Interviewer: The target is a response regulator receiver protein from Desulfovibrionaceae.

Target sequence: MQNSILVLDDDIHVRESLVISLEDEEFDVFEAESSEEALNFLEKNHVDLIIVDLRLPGMNGTDFINAANVKWEKVKFIIYTGSPEFSIPFDLARIHNVSKSVFLKPLSSCDVMIDEIRSMLG

Starting minibinder sequence: SLRRAERMSPAERLRRALLIDLNNYYYLLRRAGMPPGAHPTDAEVRAYFRGYPEEHRDIIIEAHREKLQ

In silico complex, binder last:
Amino acid sequence: MQNSILVLDDDIHVRESLVISLEDEEFDVFEAESSEEALNFLEKNHVDLIIVDLRLPGMNGTDFINAANVKWEKVKFIIYTGSPEFSIPFDLARIHNVSKSVFLKPLSSCDVMIDEIRSMLG
Amino acid sequence: SLRRAERMSPAERLRRALLIDLNNYYYLLRRAGMPPGAHPTDAEVRAYFRGYPEEHRDIIIEAHREKLQ
């Protein structure tokens, strides 16, 4: 049984790079370009882990994680952000299913992120 | 069991790594304000990757052109 990962990011190029890397590691990979689309997807589909961009148009990634964690208590989250000055918001730091390892865009290699995914799912 | 990445030829792994580098460049352009629907030219792509071996730059240009289909 392959683990399933949802990539939530409004940038198609960011999503494509993650899809390439994750599929090479034999994950089932799904995509959403907005928090709203991701929430709709979760109503109908199982997902083990979500890679979340915090800066999204509409519902931001922080609000998405809070909403999703309430409704799908087993789903894990990794933050992937373009904001180098970012510190994990206090609201997210208290959530056990959110990785403490924040990843900064762009990644030239996803090896460290994949190791964290395996650790969280493992 | 062997992962897919471990079964790939060296040439296939190189191409996929260069695709990621190209997508990272597109992301940086978008972050810098490139309008939706706009694309860098072949010359701009080649210039950005000027530190790469010429063979690698040829692969990147090929991928760039395919994306503009």

Every structure and binding outcome here comes from prediction, not measurement.

What happens with R16V in the binder's first helix?

Designer: It comes out far behind the start in the prediction. Arginine lies against target I20 and forms a salt bridge with target D24. With valine, which lacks both the reach and the charge, the binder has no reliable placement.

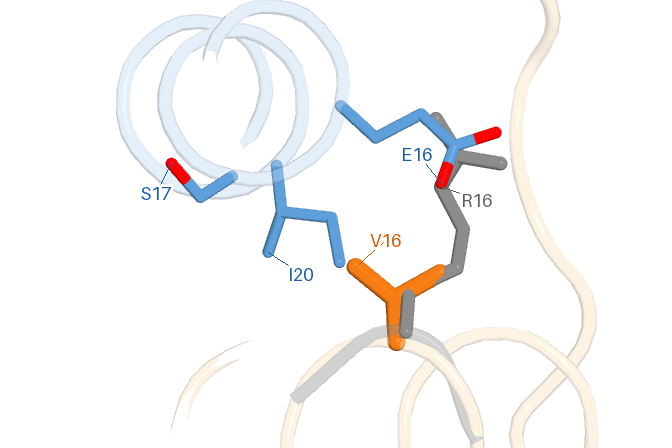
R16V is shown with the old side chain gray, the new one orange and target E16, S17 and I20 blue, the old binder overlaid on the new pose. The close-ups each come from a single predicted structure, whose polar contacts are dashed; the discussion ignores those that don't recur across predictions.

Interviewer: And A5L, in the binder's opening loop?

Designer: Predicted binding is about the same. Alanine only grazes target D24 and E25, while leucine rests against D24. The added contact brings no evident benefit, so the start remains the working design.

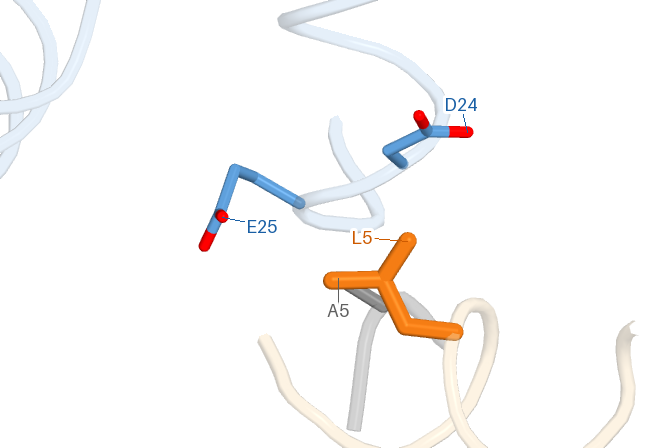
A5L is shown with target D24 and E25.

Interviewer: What about R16H?

Designer: It is a far poorer predicted binder, with no dependable pose. Histidine is shorter than arginine and mostly neutral, so it probably cannot replace the salt bridge to target D24.

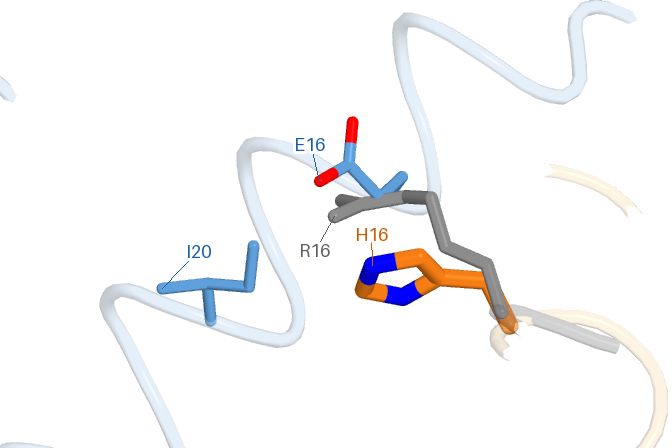
An overlay shows R16H with target E16 and I20.

Interviewer: How does Y26T fare, further along the first helix?

Designer: The predicted effect is strongly negative. Tyrosine leans on target H13, and with threonine the docking becomes uncertain. A small branched side chain may be unable to cover the histidine ring.

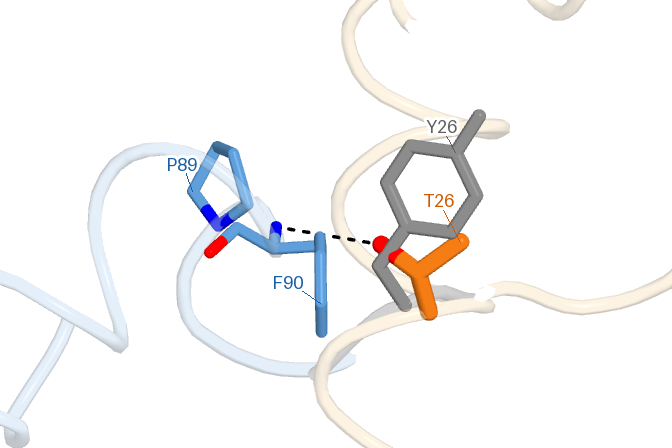
An overlay shows Y26T with target P89 and F90.

Interviewer: What does N23Q do on the same helix?

Designer: It is predicted to bind much worse. Asparagine sits against target H13 and hydrogen-bonds to target E16. Glutamine keeps the amide but yields no convincing complex, suggesting that the extra carbon misplaces that group.

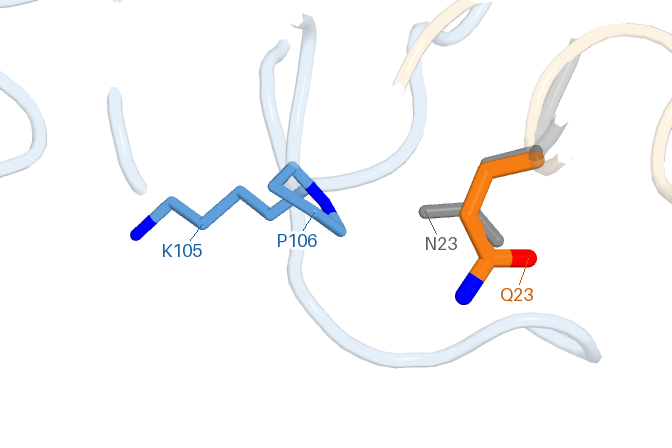
An overlay shows N23Q with target K105 and P106.

Interviewer: And R16D?

Designer: It falls far behind in the prediction, without a trustworthy pose. An acid replaces the arginine that pairs with target D24, plausibly turning attraction into repulsion. The working design is still the start.

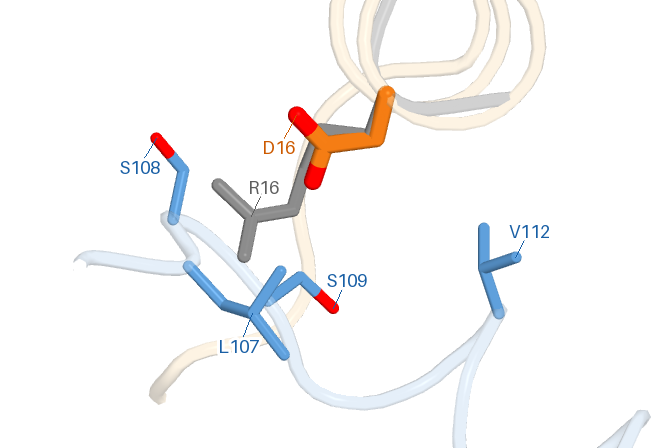
An overlay shows R16D with target L107, S108, S109 and V112.

Interviewer: What about R30K, near the end of the first helix?

Designer: It comes out ahead in the prediction and becomes the working design. Arginine forms salt bridges with target D10 and D11, whereas lysine pairs with D11 alone. The positive charge is preserved, but the contacts do not explain the gain.

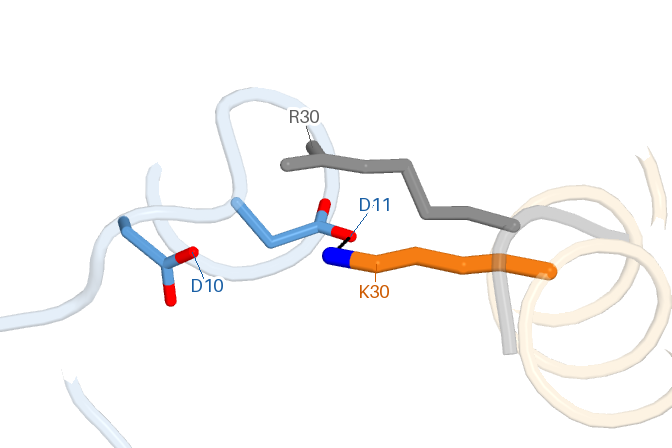
R30K is shown with target D10 and D11.

Interviewer: From there, what does K30I do?

Designer: The predicted effect is large and negative, so lysine stays. Isoleucine cannot form the salt bridge to target D11, and the binder's position becomes uncertain. A branched hydrocarbon seems ill suited to this acidic loop.

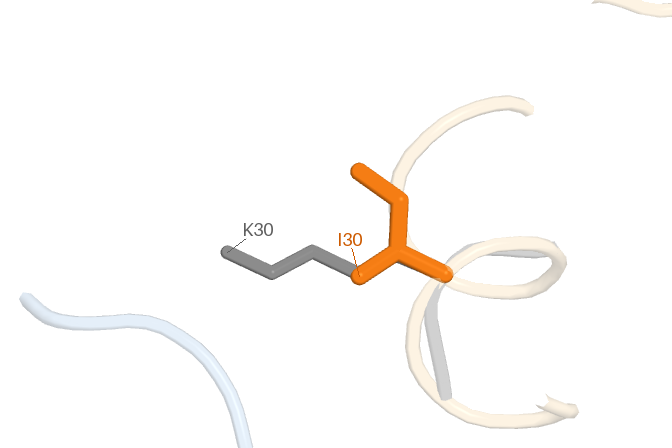
K30I is shown with the old binder overlaid on the new pose.

Interviewer: How about N24M, in the first helix?

Designer: It is a much poorer predicted binder. Both side chains touch target P106, but only asparagine hydrogen-bonds to the backbone of target L107. Packing alone apparently cannot make up for that bond.

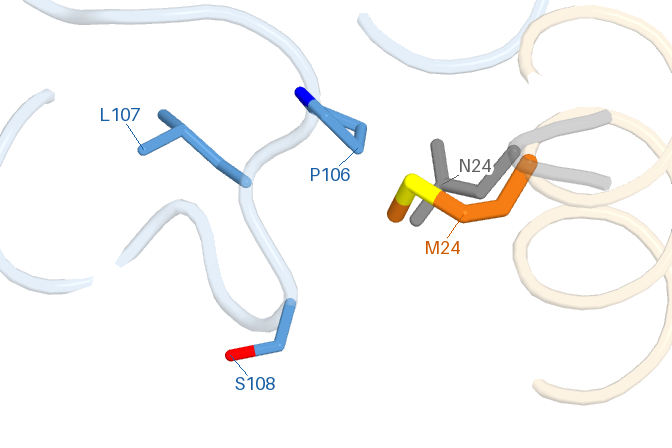
N24M is shown with target P106, L107 and S108.

Interviewer: And the N23E trial?

Designer: It lands far behind in the prediction. In the working design, binder N23 hydrogen-bonds to target H13, E16 and S17; glutamate gives no reliable arrangement. Repulsion from target E16 may contribute, though neutral glutamine also loses, so length may matter too.

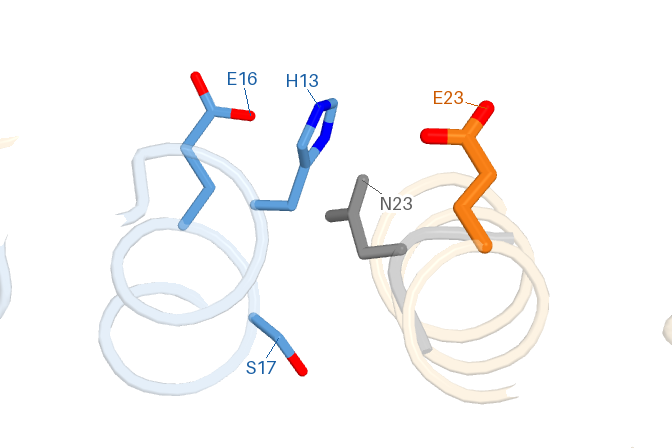
N23E is shown with target H13, E16 and S17.

Interviewer: What happens with N24F?

Designer: It is predicted to bind far worse, with no settled pose. Like methionine, phenylalanine cannot reproduce asparagine's hydrogen bond to the target L107 backbone, and its ring may also crowd target P106.

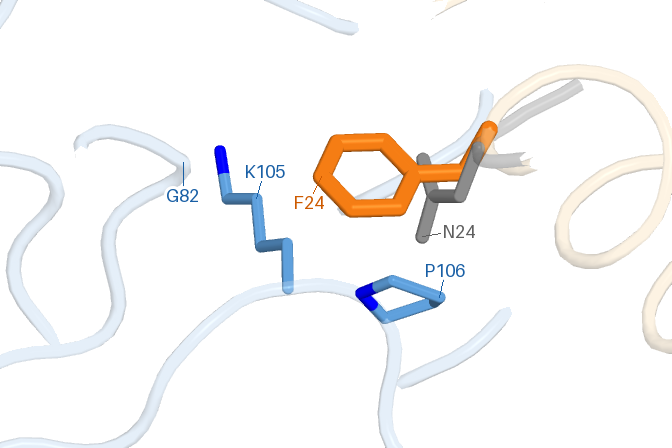
An overlay shows N24F with target G82, K105 and P106.

Interviewer: What about L28Y, one helical turn along?

Designer: The predicted effect is strongly negative. Tyrosine contacts target P106 as leucine does, but elsewhere binder R4 loses its packing and salt bridge with target E26. The larger ring may shift the binder, although the local contacts reveal no cause.

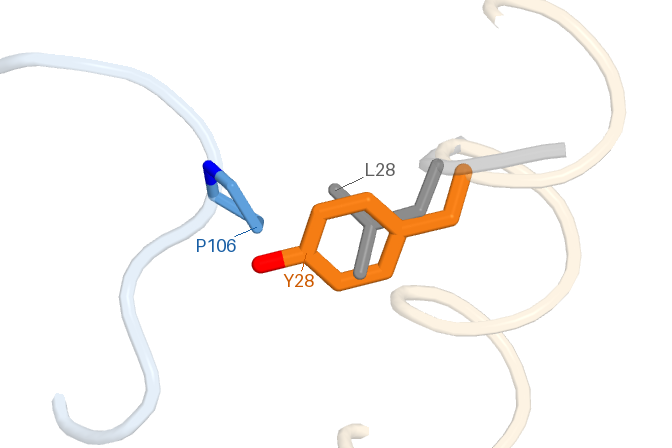
L28Y is shown with target P106.

Interviewer: And K67T, in the binder's third helix?

Designer: It comes out far behind in the prediction. Lysine lies against target H13 and forms a salt bridge with target E16. Short, neutral threonine presumably cannot supply those contacts, and no dependable complex emerges.

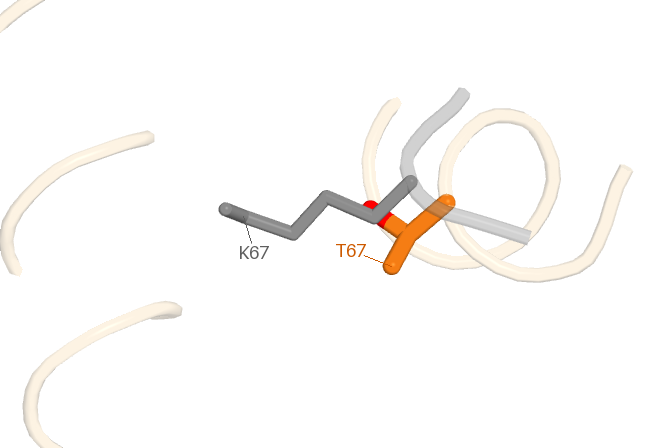
K67T is shown with the old binder overlaid on the new pose.

Interviewer: How does M8R fare in the opening loop?

Designer: It is a better predicted binder, and joins R30K in the working design. Methionine only brushes target D24, while arginine forms a salt bridge with it, the likely source of the gain. Binder K67 also gains a hydrogen bond to target H13, while binder R4 stops packing against target E26.

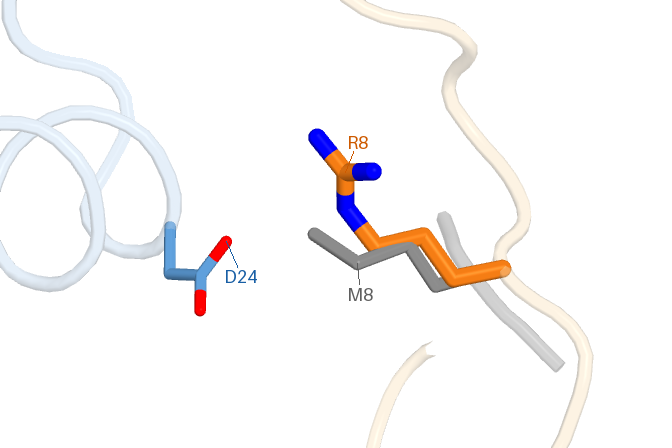
M8R is shown with target D24.

Interviewer: What does K30M do?

Designer: It is predicted to bind worse, so lysine remains. The salt bridge to target D11 gives way to a glancing contact. Methionine has a similar shape to lysine, which suggests that charge is what counts here.

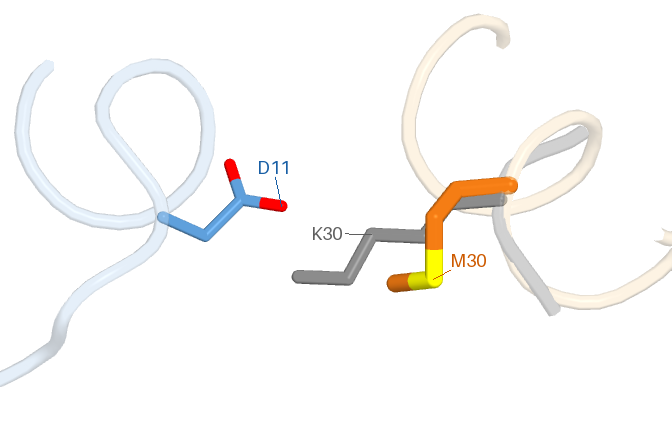
K30M is shown with target D11.

Interviewer: And the neighbouring substitution, R31E?

Designer: The predicted effect is positive, and it is carried forward. Arginine hydrogen-bonds to the backbone of target G82; glutamate instead forms a salt bridge with target R55. An acid probably suits that nearby positive charge better.

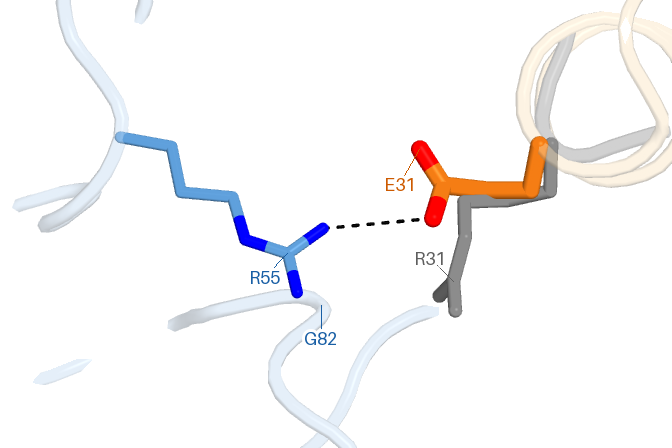
R31E is shown with target R55 and G82.

Interviewer: What about R4K, in the opening loop?

Designer: It comes out ahead in the prediction and is kept. Arginine's hydrogen bond to the target E23 backbone is replaced by one from the lysine's own backbone to target E26. Binder R3 gains a salt bridge with target E25, and binder A5 settles against target D24. The benefit may therefore come from how the whole loop sits.

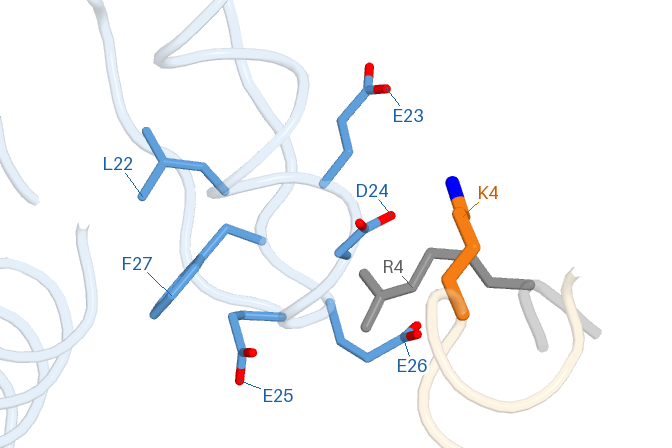
R4K is shown with target residues L22 through F27.

Interviewer: Which design ranks best overall?

Designer: The one carrying R4K/M8R/R30K/R31E, which is predicted to bind far better than the start and has a confidently modelled interface.

Its sequence: SLRKAERRSPAERLRRALLIDLNNYYYLLKEAGMPPGAHPTDAEVRAYFRGYPEEHRDIIIEAHREKLQ

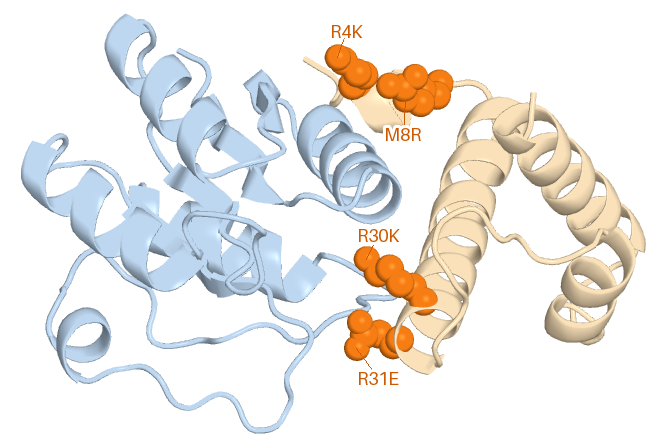
The whole complex shows the target in pale blue and the binder in pale orange, with the R4K/M8R/R30K/R31E side chains as orange spheres.

Interviewer: What does this target want from a binder?

Designer: The predictions favor a first helix with short polar side chains at the centre of the interface: binder N23 for target H13, E16 and S17, and binder N24 for the target L107 backbone. Around them, binder Y26 covers target H13 and binder L28 meets target P106. Binder L19, I20 and Y27 add hydrophobic packing, though no trial tests them.

Matched charges are favored around that centre. Binder R8 and R16 pair with target D24, binder K30 with target D11, binder E31 with target R55, and binder K67 with target E16. In the opening loop, lysine is preferred to arginine at binder position 4, with binder R3 reaching target E25.

On the binder, the predictions argue against removing the positive charge at 16, 30 or 67, enlarging either asparagine, shrinking Y26 to threonine, or putting tyrosine at 28.